Designing a nanobody against a Rhodobacterales carrier domain-containing protein

The target, a carrier domain-containing protein from Rhodobacterales: MTNSIPSALREYARELLDITDLPEDAMFLELGGNSLSAVMLANRLEEDFGIRVCTEDILVSTLPELDEICSGLSPEG

The starting nanobody: QVQLQESGGGLVQAGGSLRLSCAASGSVVSNNNRTWYRQAPGKQREWVATMQRDGRLVYASSVEGRFTLSRDNAKNTVYLQMNSLKPEDTAVYYCNLFRDMQLYWGQGTQVTVSS

Here is the predicted structure of the unmutated complex.
Amino acid sequence: MTNSIPSALREYARELLDITDLPEDAMFLELGGNSLSAVMLANRLEEDFGIRVCTEDILVSTLPELDEICSGLSPEG
Amino acid sequence: QVQLQESGGGLVQAGGSLRLSCAASGSVVSNNNRTWYRQAPGKQREWVATMQRDGRLVYASSVEGRFTLSRDNAKNTVYLQMNSLKPEDTAVYYCNLFRDMQLYWGQGTQVTVSS
Repeated sequence: MTNSIPSALREYARELLDITDLPEDAMFLELGGNSLSAVMLANRLEEDFGIRVCTEDILVSTLPELDEICSGLSPEG
Repeated sequence: QVQLQESGGGLVQAGGSLRLSCAASGSVVSNNNRTWYRQAPGKQREWVATMQRDGRLVYASSVEGRFTLSRDNAKNTVYLQMNSLKPEDTAVYYCNLFRDMQLYWGQGTQVTVSS
């Protein structure tokens, strides 16, 4: 279910921000994210996928943007 | 405070090229994130491309291979070179810059691609 990074990102965002609707044109900040939730999302990505994303990049990224950022950091893809 | 100004938009035929500029002024440092978005009438805003603080370039899949980011640090300007333009690229293009937990937006520049 959460084996892909795009799927996982959306699951983490729903969980961390306590929301169900994830407009793809909204930055993490605009979804209600803050420094703490950005750190938590970064930690989940590191734990689950072994990638490290800068928390400031998370704050100013939409979900499609995060998909591409994470894809560039993953050796598998 | 930071001010952004987009320029370089216009009318072009399908298959053509345009180069957009996003010039920043005020209290600007060269290694801020600079992001391009676009919005066509009646559609939601769409992320296009980001130059990250560390210089990494990230592109939406719909534009990858056709659009290229570059920068001129002396002018505090990020460029979006748009090649192989399609009618579906028609939109107002906006850039933003993130600094000190604040987002700064430009006014937008219109790109119209005719068939």

All structures and binding outcomes here come from computer models, and none is measured. Residues are numbered sequentially along each chain, without an antibody numbering scheme.

The site mixes acidic and hydrophobic side chains. At the start, the binder's CDR1 and CDR2 loops supply polar partners: Asn33 and Gln52 hydrogen-bond to target Asp57, Thr50 hydrogen-bonds to target Glu65, and Arg53 forms a salt bridge with target Glu56. In CDR3, Phe98, Met101 and Leu103 rest against target Val60, Leu59 and Met27, respectively. The framework also takes part, with Trp47 lying on target Pro64, Glu65 and Glu68, and Arg45 pairing with target Glu30. This design is the current lead until a candidate outperforms it.

1. The model says Tyr59Pro + Phe98Ser + Leu103Phe greatly weakens the interface. In the current lead, Tyr59 grazes target Glu68, while Phe98 and Leu103 cover target Val60 and Met27. The candidate cannot be placed reliably, so its contacts are unknown. Serine gives up hydrophobic surface, phenylalanine adds bulk and proline restricts the backbone, and any of these could be responsible.

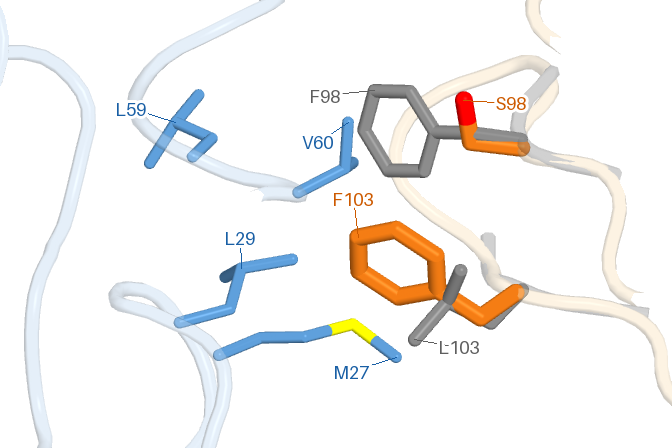
Leu103Phe and Phe98Ser are overlaid on the earlier pose near target Met27, Leu29, Leu59 and Val60, with old side chains gray, new ones orange and target residues blue. Each close-up shows one of several predicted models, with close polar atoms joined by dashes; the discussion ignores those that don't recur across predictions.

2. Bearing Thr35Gly + Met101Arg + Leu103Phe, the binder is predicted to bind much less strongly. Thr35 in CDR1 only brushes target Glu65, whereas Met101 and Leu103 lie against target Leu59 and Met27. No dependable binding arrangement emerges after the substitutions. A charged arginine may suit the leucine poorly, but its effect cannot be separated from the others.

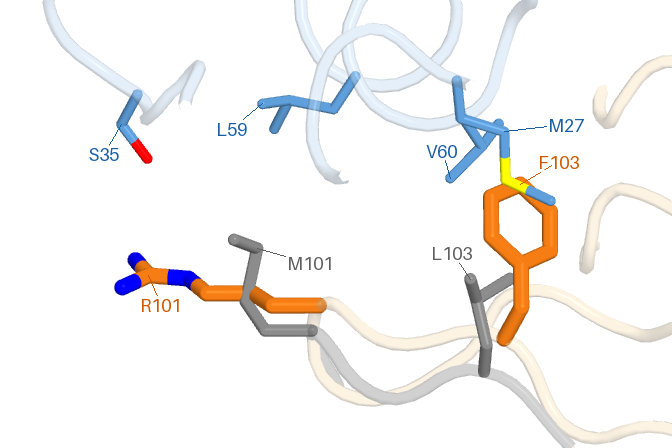
Leu103Phe and Met101Arg are overlaid on the earlier pose beside target Met27, Ser35, Leu59 and Val60.

3. What Gln52Thr produces is far weaker predicted binding. The CDR2 glutamine hydrogen-bonds to target Asp57 and leans on target Ile69, and with threonine the model finds no convincing placement. In this background, the shorter side chain may be unable to supply a needed hydrogen bond.

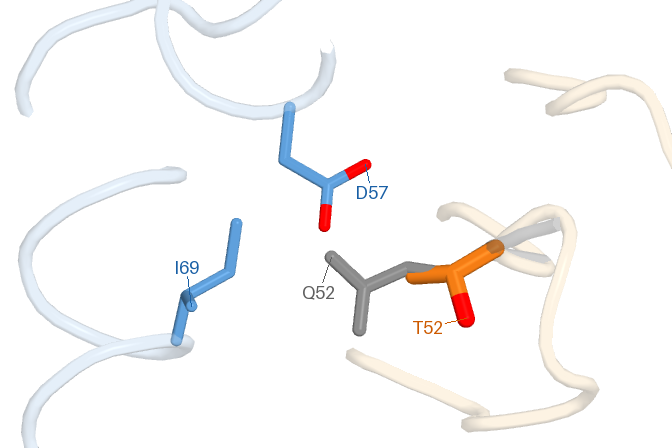
Gln52Thr is overlaid on the earlier pose beside target Asp57 and Ile69.

4. According to the model, Asn32Tyr leaves the interface about as strong as before. Neither side chain at this CDR1 position keeps contact with the target, which probably explains the tolerance. Elsewhere, binder Gln52 settles against target Asp57 and binder Phe98 against target Leu59, without a clear benefit. The substitution is not carried forward.

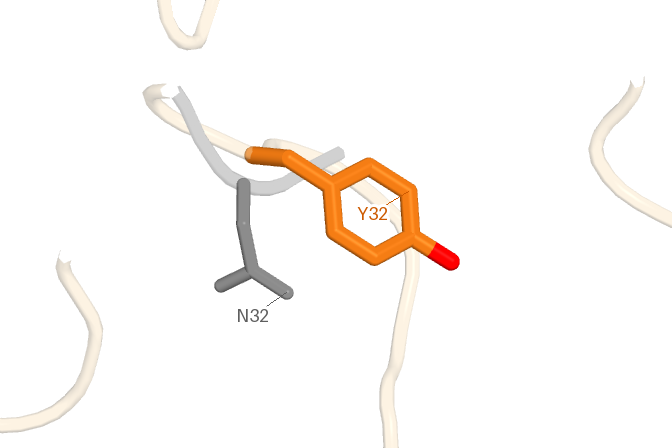
Asn32Tyr is shown with no target residue close enough to draw.

5. With Arg56Phe, the binder is expected to bind much less strongly. This CDR2 arginine only skims target Leu73, and the candidate has no trustworthy placement, so the contacts do not explain so large a loss. Removing a positive charge near an acidic surface is one possible cause.

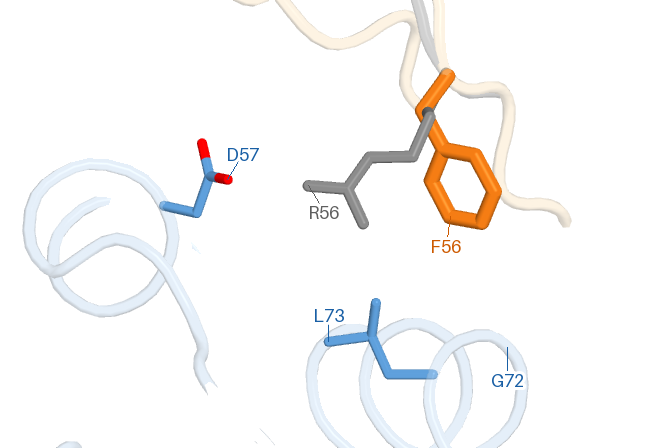
Arg56Phe is overlaid on the earlier pose near target Asp57, Gly72 and Leu73.

6. Asn33His produces tighter predicted binding. The CDR1 asparagine hydrogen-bonds to target Asp57. Histidine keeps that bond, adds another to target Glu65 and presses against target Asp57 and Val60. Its ring, with a nitrogen on either side, seems well suited to linking the acids while covering the valine. Binder Leu103 also reaches target Val60, although Gln52 loses its hydrogen bond to target Asp57, and framework Tyr37 and Trp105 leave target Met27. This candidate becomes the current lead.

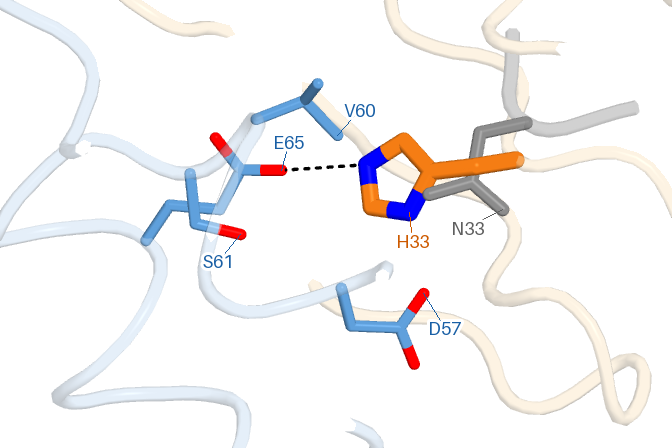
Asn33His is shown with target Asp57, Val60, Ser61 and Glu65.

7. The model says Arg99Lys leaves the interface essentially intact. Neither residue at this CDR3 position steadily touches the target, and the positive charge is conserved. Binder Trp105 regains its contact with target Met27, but with no evident advantage, and the current lead keeps Arg99.

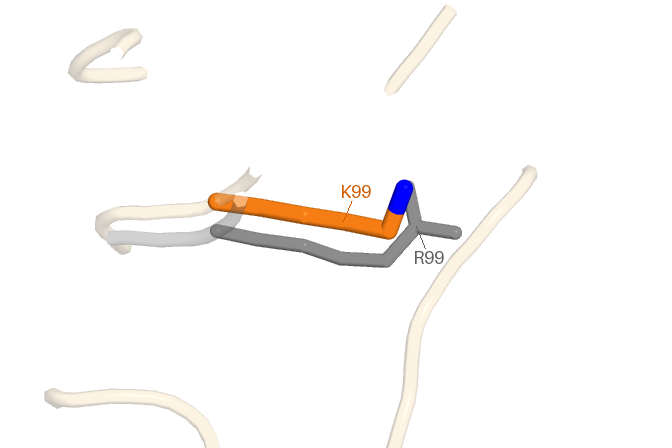
Arg99Lys is shown with no target residue within drawing range.

8. Bearing Val28Ile + His33Asn + Arg56Gly, the binder is predicted to bind less strongly. Position 28 in CDR1 has no lasting contact either way. Asn33 merely brushes target Val60, giving up the hydrogen bonds to Asp57 and Glu65. Arg56 in the current lead bonds to the backbone of target Gly72 and rests on Leu73, and glycine does neither. Binder Gln52, Arg53 and Leu103 also lose some packing. The changes at 33 and 56 are the likelier causes, though neither is isolated here.

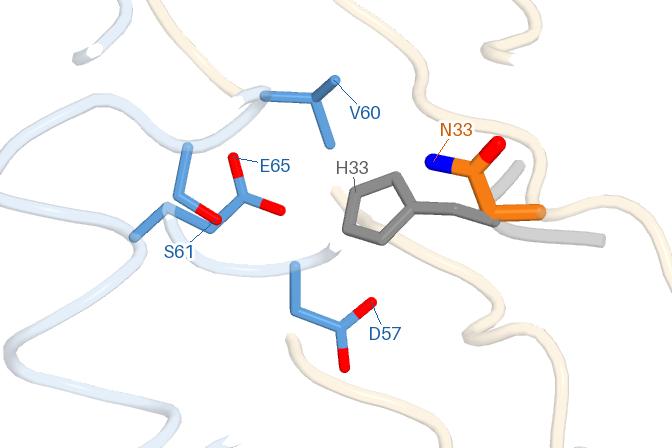
His33Asn is shown with target Asp57, Val60, Ser61 and Glu65.

9. What Thr50Phe + Val58Ile + Tyr59Lys produces is much weaker computed binding. Before these CDR2 substitutions, Thr50 hydrogen-bonds to target Glu65, Val58 sits against target Glu68 and Ile69, and Tyr59 grazes that same Glu68. Afterwards the model cannot settle on a complex. Phenylalanine lacks threonine's hydroxyl and may crowd the glutamate, but the other substitutions could contribute too.

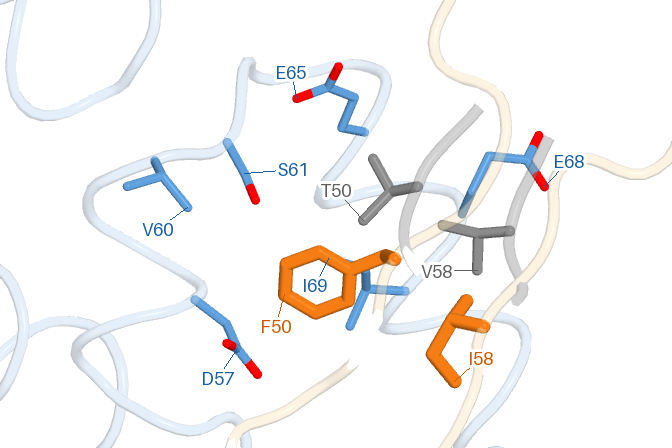
Thr50Phe and Val58Ile are shown with target Asp57, Val60, Ser61, Glu65, Glu68 and Ile69.

10. The model says Gln52Thr + Arg53His + Gln102Val strengthens the interface. Thr52 keeps glutamine's packing against target Asp57 and Ile69. His53 gives up arginine's salt bridge with target Glu56, instead nestling against target Cys54 and Asp57 and making backbone and side-chain hydrogen bonds with the latter. Position 102 in CDR3 has no steady contact before or after. Binder Arg56 gains a bond to the backbone of target Ile69, while binder Asp54 comes near the like-charged target Asp57.

All three substitutions join His33 in the current lead, and none can take sole credit. Gln52Thr, harmful in candidate 3, may be acceptable now because His33 and His53 supply the hydrogen bonds to target Asp57.

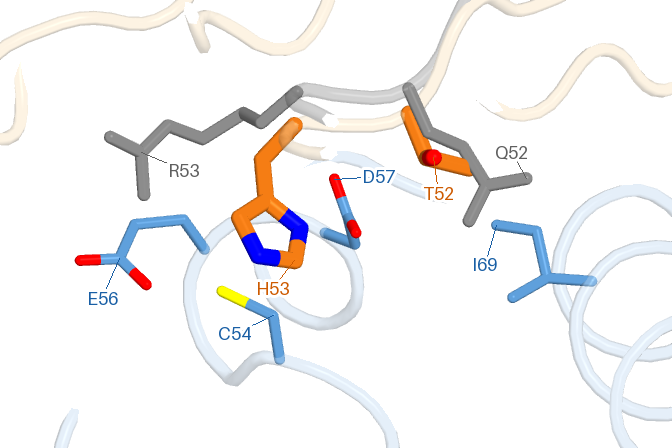
Arg53His and Gln52Thr are shown with target Cys54, Glu56, Asp57 and Ile69.

11. Carrying Phe98Asn, the binder is expected to bind far less strongly. In the current lead, this CDR3 ring spreads across target Glu56, Leu59 and Val60. The candidate yields no reliable complex, which suggests that a small polar amide cannot replace that broad nonpolar surface.

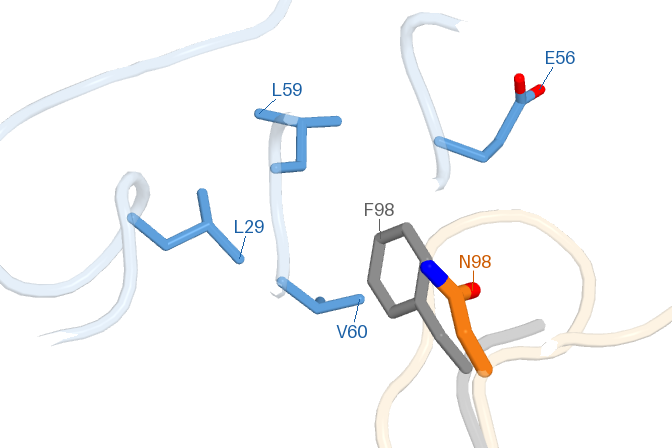
Phe98Asn is overlaid on the earlier pose beside target Leu29, Glu56, Leu59 and Val60.

12. Val58Ile + Phe98Gly + Leu103Ile results in far weaker predicted binding. In the current lead, Val58 meets target Glu68 and Ile69, Phe98 covers target Glu56, Leu59 and Val60, and Leu103 touches target Met27 and Val60. The candidate's placement is too uncertain to assign contacts. Losing the ring is a plausible cause, given candidate 11, although the isoleucines may also fit poorly.

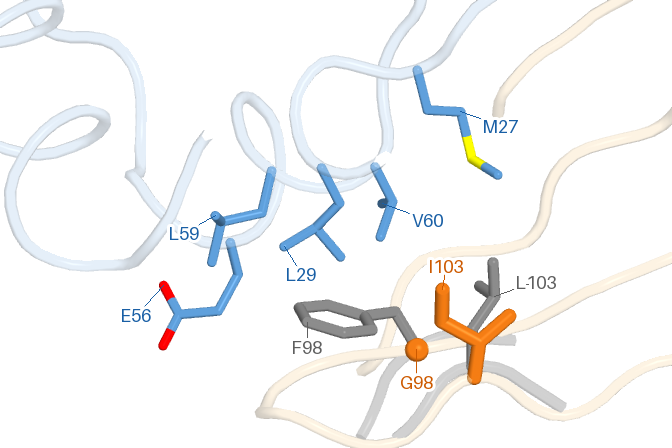
Leu103Ile and Phe98Gly are overlaid on the earlier pose near target Met27, Leu29, Glu56, Leu59 and Val60.

13. In the model, His33Asn + His53Gln + Arg56Gly sharply weakens the interface. The histidines' bonds to target Asp57 disappear, as do the His33 bond to target Glu65 and the Arg56 contacts with target Ile69 and Leu73. The binder sits differently, with Asn33 bonding to the backbone of target Leu29 and Gly33 and touching Gly32, while Gln53 and Gly56 find no steady partner. Together, the replaced residues appear to help set the binder's orientation.

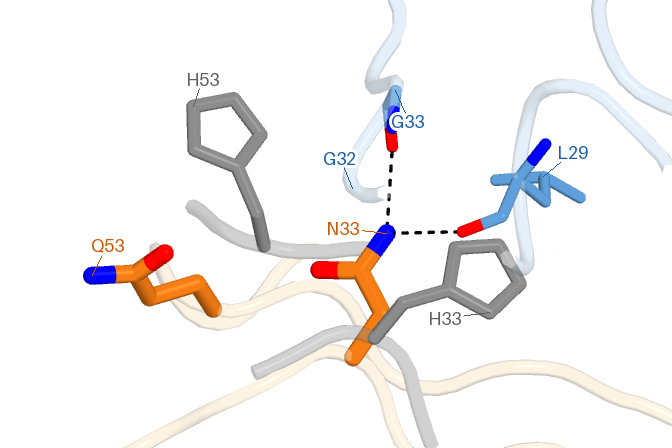
His33Asn and His53Gln are shown with target Leu29, Gly32 and Gly33, with the old binder overlaid on the new pose.

14. Bearing Leu103Tyr, the binder is predicted to bind much less strongly. The CDR3 leucine fits against target Met27 and Val60, and with tyrosine no credible placement is found. A larger, rigid ring with a polar tip probably suits this hydrophobic spot poorly. Extra bulk here may also have hurt the candidates carrying Leu103Phe.

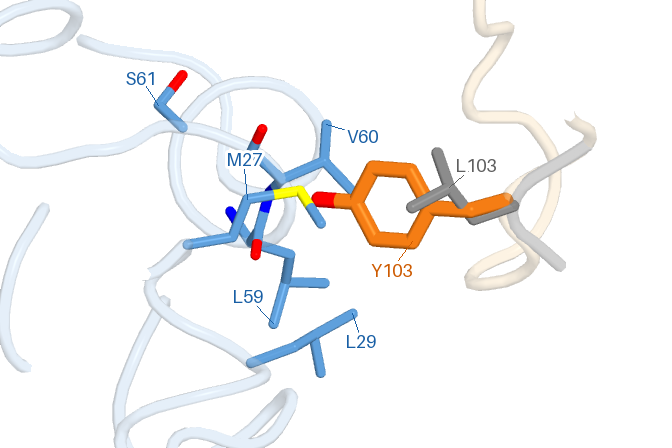
Leu103Tyr is overlaid on the earlier pose beside target Met27, Leu29, Leu59, Val60 and Ser61.

15. What His33Tyr produces is weaker modelled binding. Tyrosine still lies against target Val60, but loses histidine's packing on target Asp57 and its hydrogen bonds to Asp57 and Glu65. An aromatic ring alone thus seems insufficient. Since asparagine also does less well, the position appears to favor histidine's combination of size and polar geometry.

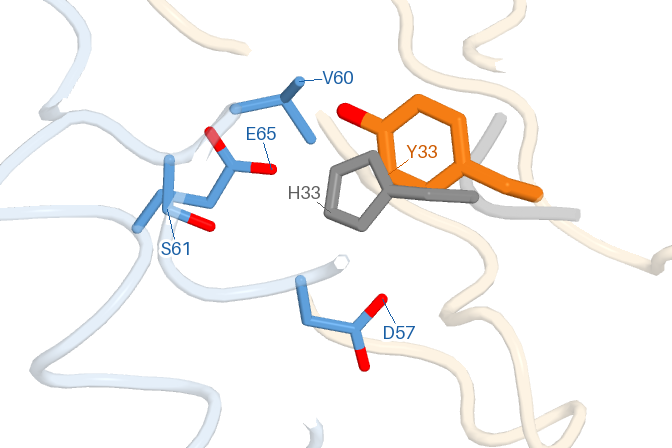
His33Tyr is shown with target Asp57, Val60, Ser61 and Glu65.

16. The model says Thr35Ser + Thr50Ile + Thr52Pro greatly weakens the interface. Ser35 loses a glancing contact with target Glu65, and Ile50 still touches that glutamate but cannot hydrogen-bond to it through its side chain. Pro52 stays against target Asp57 but leaves Ile69. The losses spread: binder His33 no longer bonds to target Glu65, His53 loses a bond to target Asp57, and Trp47 parts from target Pro64. The threonines may collectively support the surrounding polar network.

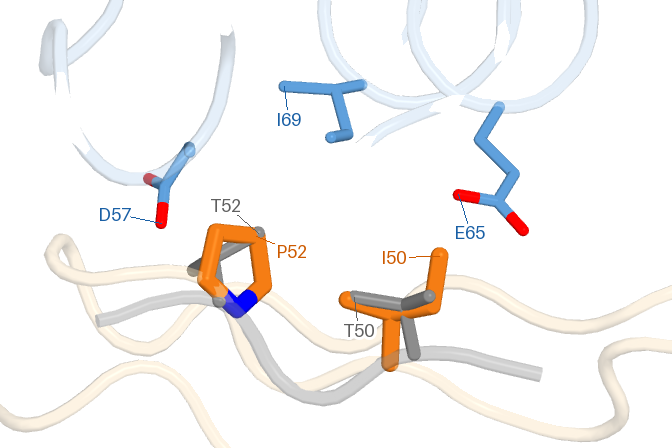
Thr52Pro and Thr50Ile are shown with target Asp57, Glu65 and Ile69.

The best design is candidate 10, which differs from the start by Asn33His + Gln52Thr + Arg53His + Gln102Val. Its predicted binding is far better than the starting nanobody's, and its modelled interface carries moderate confidence.

The final sequence: QVQLQESGGGLVQAGGSLRLSCAASGSVVSNNHRTWYRQAPGKQREWVATMTHDGRLVYASSVEGRFTLSRDNAKNTVYLQMNSLKPEDTAVYYCNLFRDMVLYWGQGTQVTVSS

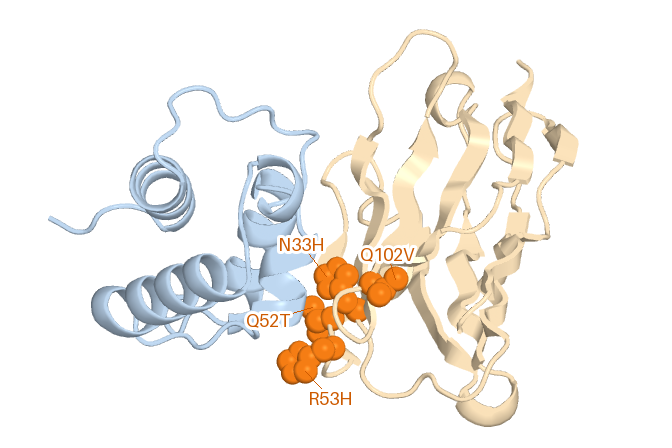
The whole final complex is shown with the target pale blue, the binder pale orange and the side chains that differ from the start as orange spheres.

Against this target, the predictions favor well-placed hydrogen bonds to its Asp57 and Glu65, bordered by hydrophobic packing. Histidine at binder position 33 has the clearest support, since it reaches both acids and outperforms asparagine and tyrosine. His53 and the compact Thr52 are favored as part of a combination. The hydroxyl of Thr50 appears worth keeping for target Glu65, as does Arg56 near target Ile69 and Leu73.

In CDR3, the predictions favor a large hydrophobic ring at 98 over target Leu59 and Val60, and leucine at 103 against target Met27 and Val60. Binder Met101 and Val58, with framework Tyr37, Gln44, Arg45 and Trp47, complete the modelled surface, though none is tested alone. The predictions argue against small residues at 98, aromatic bulk at 103, phenylalanine at 56, and shortening residue 52 without other support for target Asp57. The substitutions tried at 32 and 99, which lack steady target contacts, make little predicted difference.